Edits to a minibinder against a TrmB family regulator

A tryptophan, the only one in the target, lies on a helix at one end of the binding site studied here. The target is a TrmB family transcriptional regulator from Thermoplasmata, possibly a single domain of it, and the binder is a 65-residue miniprotein. All structures and effects on binding described below were predicted by computer, and none was measured at the bench.

Target sequence: MKYVPVEDDIKCSDIFHYLLDLNELDMKVYRHLSTDTKRADEIAEKIGKDRSTIHRSLQKLISCGLCKRERHLLDGGGHYYVYTAVPPEIVKKMVKSCIDSWYENMNDALKHFDDEFFSEK

Starting binder: QPKFKIKMSEKQVEPFLEIFKELVEEYGEEPEDAFEILYNVLIYLGGDKGAELFKKLFEEYLKSQ

In the starting model, the binder's N-terminal loop lay against that tryptophan, W102. Binder helix 1 ran along target residues P87 to E104, while helix 2 reached target L20, C64, K68 and V86. Each variant was made from, and compared with, the best design at that point, called the template.

1. Y27I replaced a tyrosine in binder helix 1 that rested against target P87 and I90. The calculation strongly disfavored this variant, and no reliable bound arrangement emerged. A short, branched isoleucine probably could not cover the proline as a flat aromatic ring did.

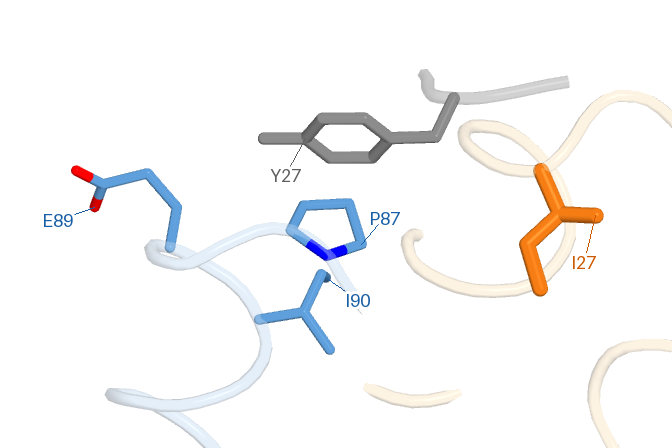
Y27I, overlaid on the template's pose, near target P87, E89 and I90, with the old side chain gray, the new one orange and target residues blue. Here and below, any dashes link polar atoms that lie close in one sampled model; the text counts only contacts that most of the models share.

2. Q1N shortened the binder's first residue, whose backbone formed a hydrogen bond with target D21. Predicted affinity was essentially unchanged. N1 made the same bond, as is plausible for an interaction that uses the main chain.

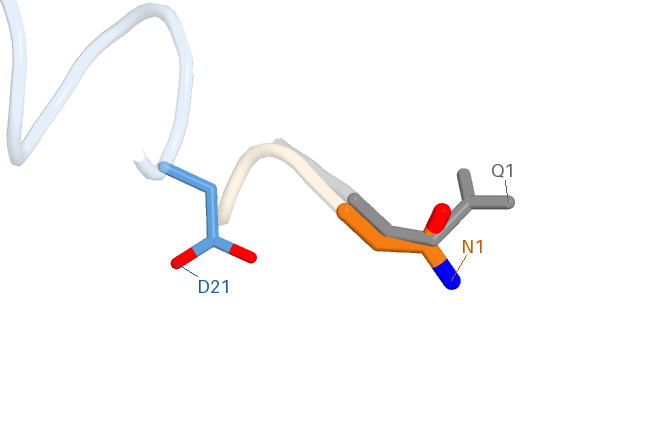
Q1N beside target D21.

3. P15F put an aromatic ring in binder helix 1, where the proline only grazed target S97. The edit was expected to reduce affinity sharply. The complex could not be modelled with confidence, so the cause was uncertain. The ring may have crowded the target helix, or the proline may have helped shape the binder's own.

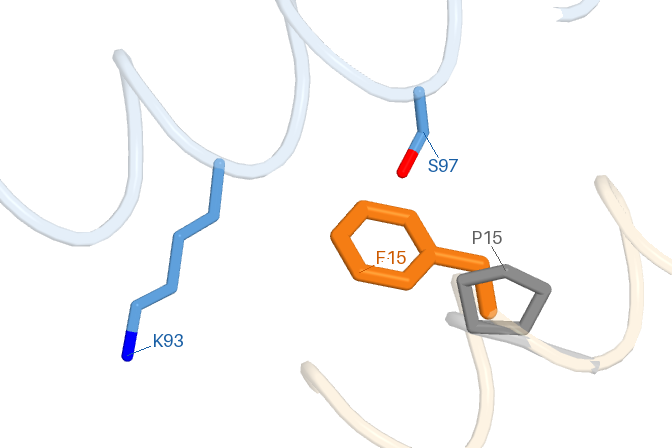
P15F, overlaid on the template's pose, near target K93 and S97.

4. I19D introduced an acid at a helix 1 position that sat against target I90, K93 and M94. This variant was heavily disfavored by the calculation and yielded no dependable docking. Aspartate likely removed nonpolar contact and placed a charge where shedding water is costly, a penalty that nearby K93 apparently could not offset.

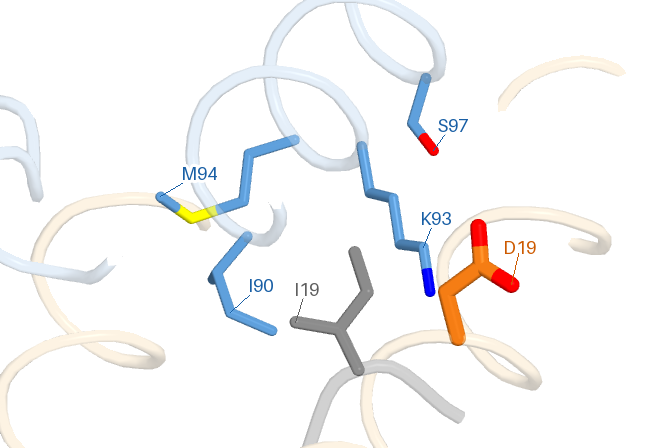
I19D, overlaid on the template's pose, with target I90, K93, M94 and S97.

5. K3L changed a binder loop lysine that had no consistent contact with the target. The calculation showed no clear preference, and the template stayed. L3 brushed target Y18, and binder I6 gained contact with target C98, but these additions seemed too marginal to matter.

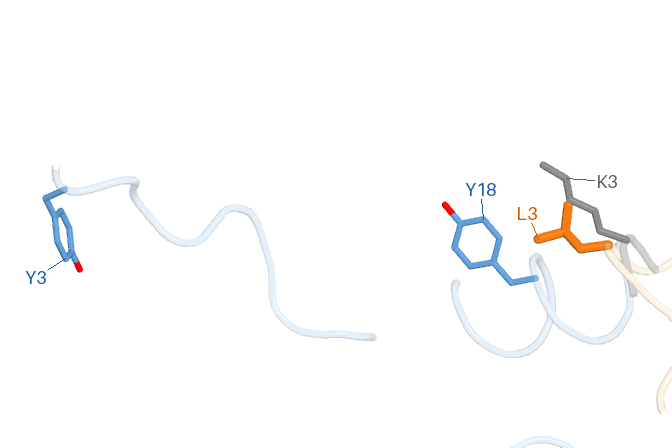
K3L with target Y3 and Y18.

6. I37V removed one carbon from a helix 2 side chain that lay against target K68 and V86. A reduction in affinity was predicted. V37 merely skimmed target G65, and binder D33 lost both its salt bridge to target K68 and its proximity to the like-charged E70. The extra reach of isoleucine probably filled this patch and helped seat the neighboring ion pair.

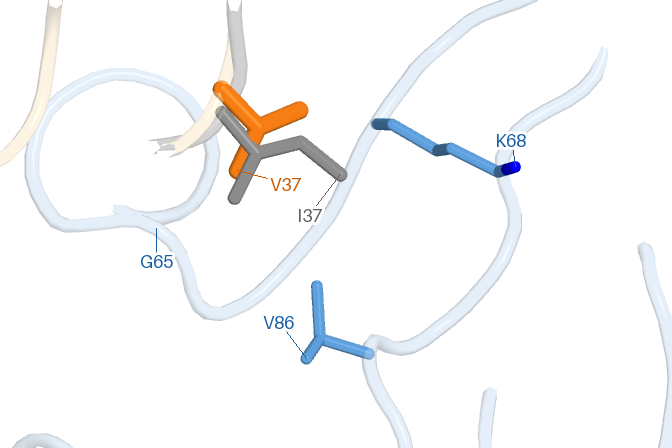
I37V among target G65, K68 and V86.

7. Q1L placed a nonpolar side chain on the binder residue whose backbone bonded to target D21. The variant was neither favored nor disfavored. The hydrogen bond persisted, again suggesting that the side chain contributed little.

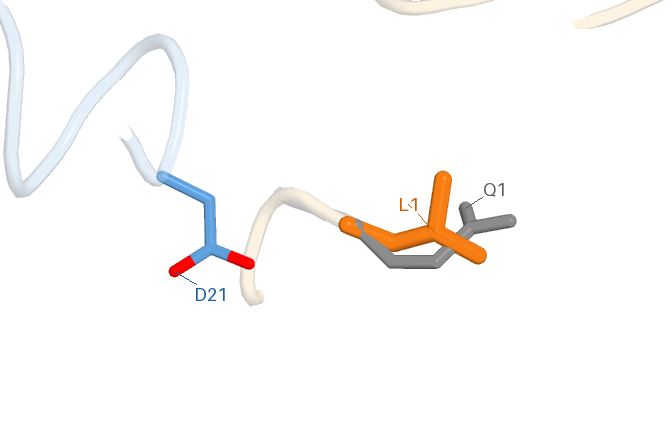
Q1L beside target D21.

8. Y44I replaced a helix 2 tyrosine that contacted target L20, S63 and C64 and hydrogen-bonded to the L20 backbone. The calculation disfavored the edit. I44 still touched L20 and C64, but the hydrogen bond and the S63 contact disappeared, as did the bond from binder Q1 to target D21. New contacts from binder I6, F16 and D33 to target N105, C98 and K68, respectively, did not compensate. Tyrosine likely suited this spot by combining a broad ring with a hydroxyl that could reach the target backbone.

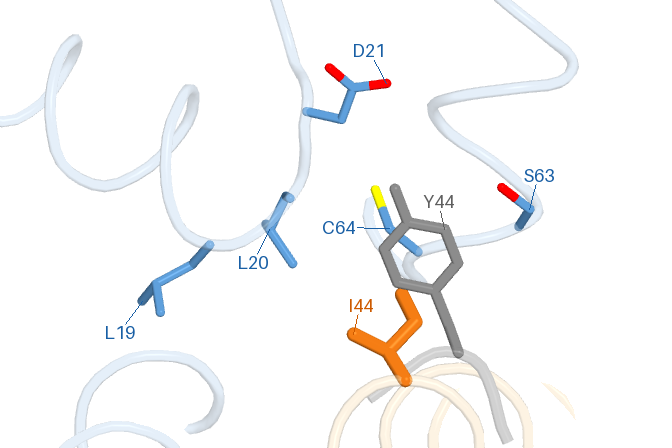
Y44I with target L19, L20, D21, S63 and C64.

9. M8F and Q12N were made together, in the binder's N-terminal loop and helix 1. Both original residues touched target S101, and Q12 also hydrogen-bonded to target E104. The pair was expected to enhance affinity, and the variant became the template. F8 and N12 preserved those interactions, while binder I6 gained contact with target C98 and binder L45 with target L20. A stiffer ring and a shorter amide may have let the binder settle closer, although neither edit could be credited alone.

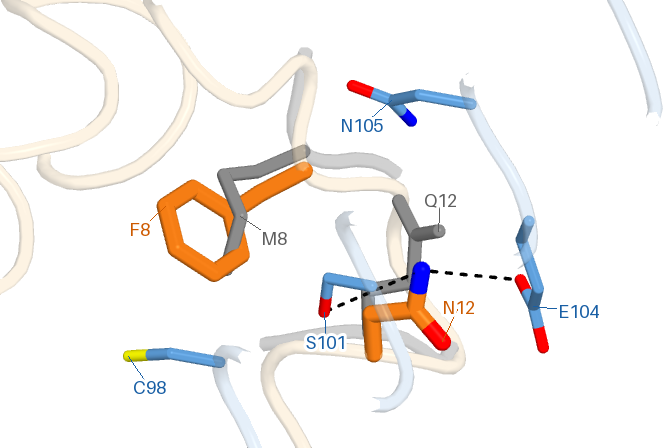
M8F and Q12N near target C98, S101, E104 and N105.

10. Y61W enlarged an aromatic residue in binder helix 3 that made no lasting contact with the target. This variant was favored by the calculation and was carried forward as the template. W61 also stayed clear of the target, so the contacts did not explain the gain. Better packing within the binder was one possibility.

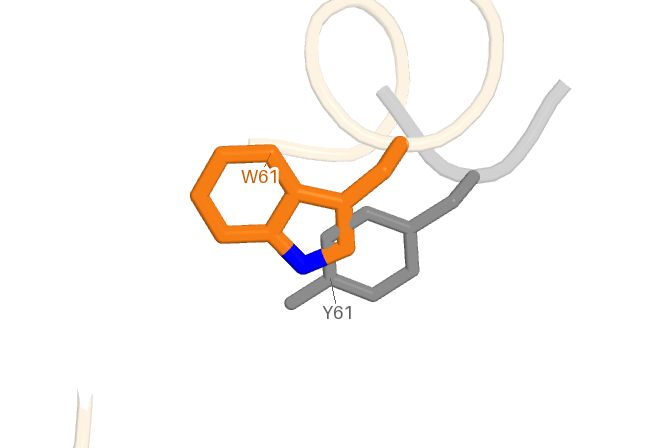
Y61W, with no target residue close enough to be drawn.

11. Q1G removed the side chain from the binder's first residue, which was linked to target D21 through its backbone. No appreciable change in affinity was expected, and the edit was not retained. Glycine kept the bond, consistent with a main-chain role. A salt bridge appeared between binder K11 and target E104 without evident benefit.

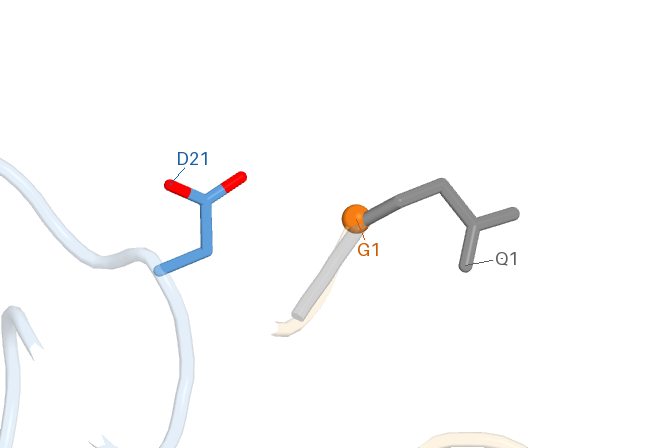
Q1G beside target D21.

12. Q1E and P2A altered the tip of the binder, where Q1 bonded to target D21 and P2 lightly touched target L19 and D21. Together they were predicted to reduce affinity. E1 lost the hydrogen bond and only grazed D21, A2 kept a faint contact with L19, and binder F4 came against L19. Repulsion between the two acids, a looser loop without proline, or both could have been responsible.

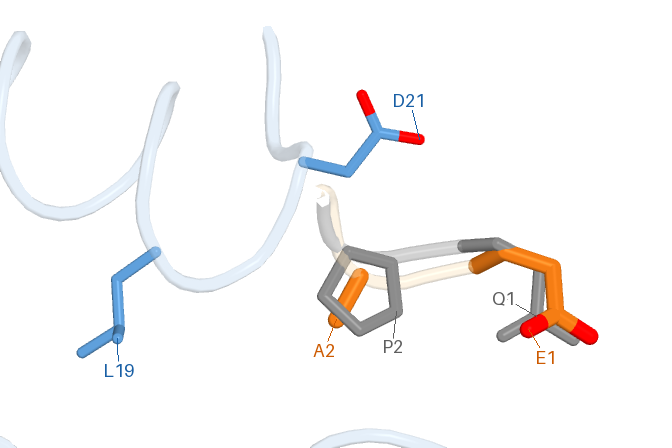
Q1E and P2A near target L19 and D21.

13. Q1G was combined with F16Y. Binder Q1 made the backbone bond to target D21, and F16, in helix 1, lay against target S97 and C98. The combination was disfavored. G1 kept its bond, while Y16 stayed against S97 and hydrogen-bonded to the C98 backbone. Binder F8 lost contact with target S101, I37 with G65, and D33 its salt bridge to K68. Because Q1G alone had been neutral, the added hydroxyl was the likelier cause.

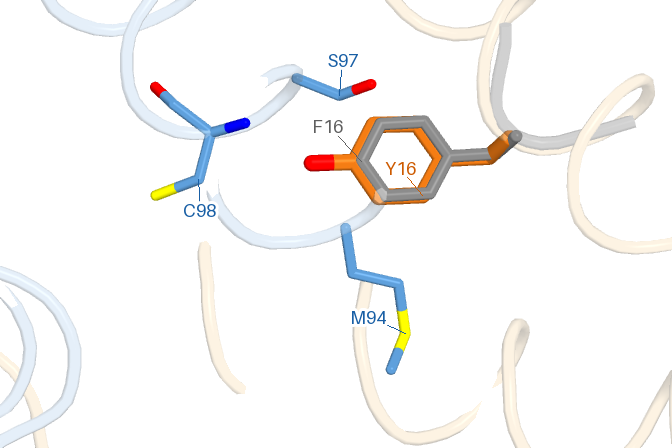
F16Y with target M94, S97 and C98.

14. S64A changed a serine near the end of binder helix 3 that had no regular partner on the target. The calculation rated the variant about level with the template, which was kept. A64 likewise made no sustained contact, and any help alanine gave the helix was apparently negligible.

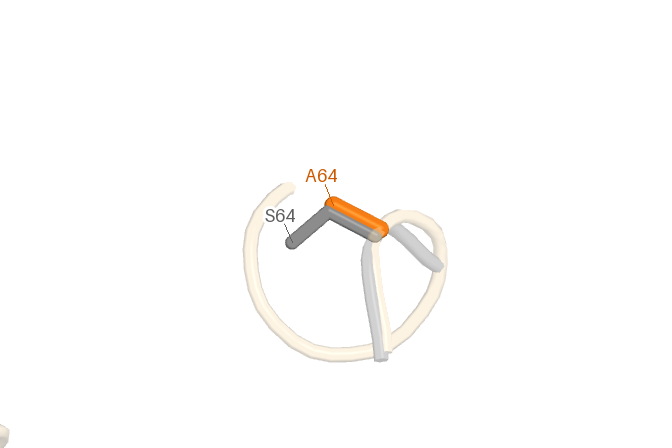
S64A, with no target residue within drawing range.

15. P15K and F16Y changed adjacent residues of binder helix 1, where P15 skimmed target S97 and F16 contacted S97 and C98. Affinity was expected to fall. K15 formed a salt bridge with target D100, and Y16 lay against M94 and S97 while hydrogen-bonding to the backbones of M94 and C98. Binder N12 also gained a hydrogen bond to target S101. However, binder I6 lost target C98 and W102, and binder I37 lost G65. The new polar bonds seemingly did not repay the lost packing, though the lysine's own effect was not isolated.

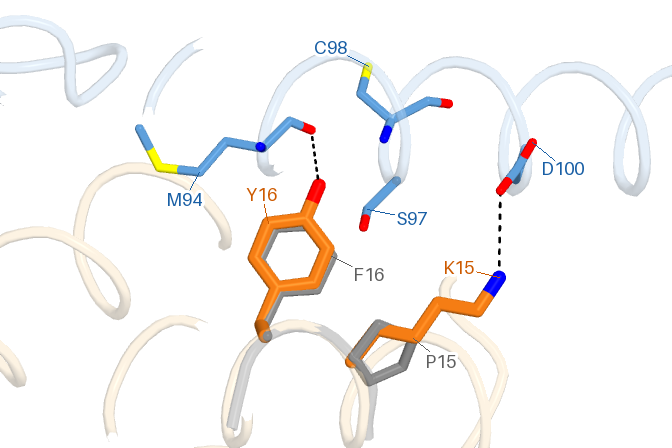
P15K and F16Y with target M94, S97, C98 and D100.

16. L45H put a more polar ring in binder helix 2, replacing a leucine that touched target L20 and C98. Predicted affinity stayed about the same, so leucine remained. H45 contacted target L19 and C98. Binder V41 shifted from target C64 to M94, F4 gained L19, and I37 lost G65. These gains and losses appeared to balance.

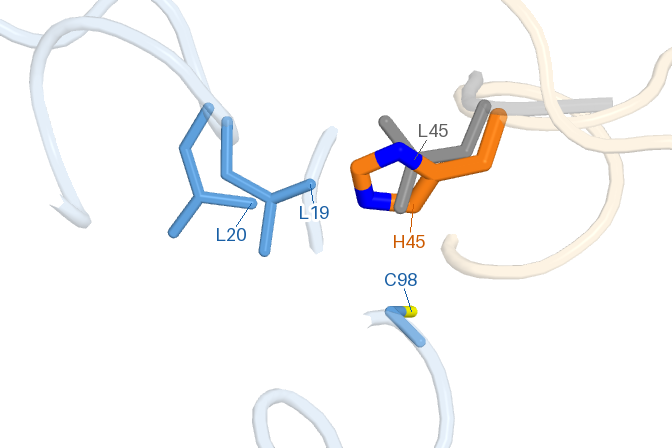
L45H among target L19, L20 and C98.

17. F16Y was made alone, adding a hydroxyl to the binder ring that rested on target S97 and C98. The calculation disfavored it. Y16 touched S97 and again bonded to the C98 backbone, but binder I6 lost target W102, F8 lost S101, and the salt bridge from D33 to target K68 broke. All three variants carrying Y16 had lost contacts elsewhere, which suggested that accommodating the hydroxyl shifted the binder out of its preferred fit.

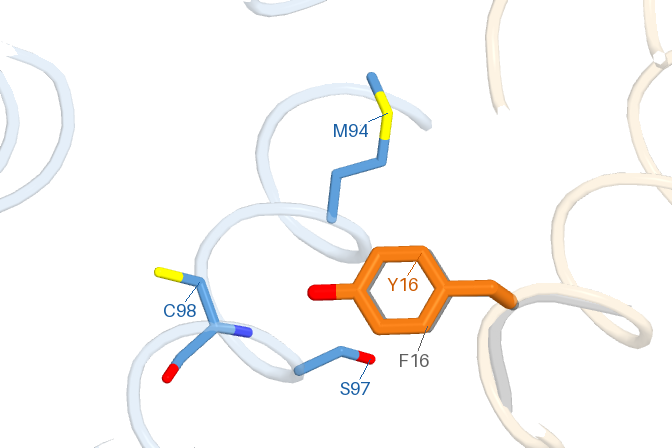
F16Y beside target M94, S97 and C98.

The best design overall was that of variant 10, which carried M8F, Q12N and Y61W. It was strongly favored over the starting binder by the calculation, and its interface was modelled with confidence.

Final binder: QPKFKIKFSEKNVEPFLEIFKELVEEYGEEPEDAFEILYNVLIYLGGDKGAELFKKLFEEWLKSQ

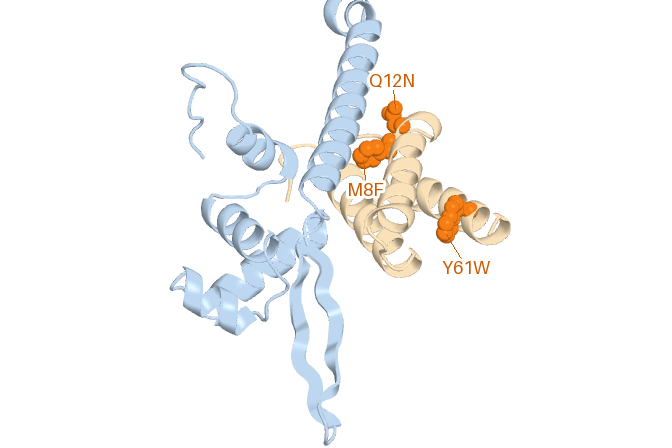
The final complex, with the target pale blue, the binder pale orange and side chains that differ from the start shown as orange spheres.

For this target, the predictions favored close nonpolar packing supported by a few polar bonds. The most sensitive interface positions were binder I19, a hydrophobic side chain against target I90, K93 and M94, and Y27, an aromatic ring over P87 and I90. Binder position 16 was best as phenylalanine against target S97 and C98. In helix 2, the calculation preferred the reach of isoleucine at 37, beside target K68 and V86, and tyrosine at 44, with its bond to the target L20 backbone. F8 and N12 were favored as a pair near target S101 and E104, as was W61 away from the interface. Binder F4 and I6 against target W102, and salt bridges from binder E22 to K93 and from E29 and D33 to K68, were present in the final model but were never edited directly.

The predictions argued against an acid at binder position 19, a bulky ring at 15, an added hydroxyl at 16, smaller side chains at 27, 37 and 44, and the combination of Q1E with P2A. Uncharged replacements at position 1 and the edits at 3, 45 and 64 made little difference. Extra hydrogen bonds or salt bridges brought no predicted advantage when existing packing was lost along the way.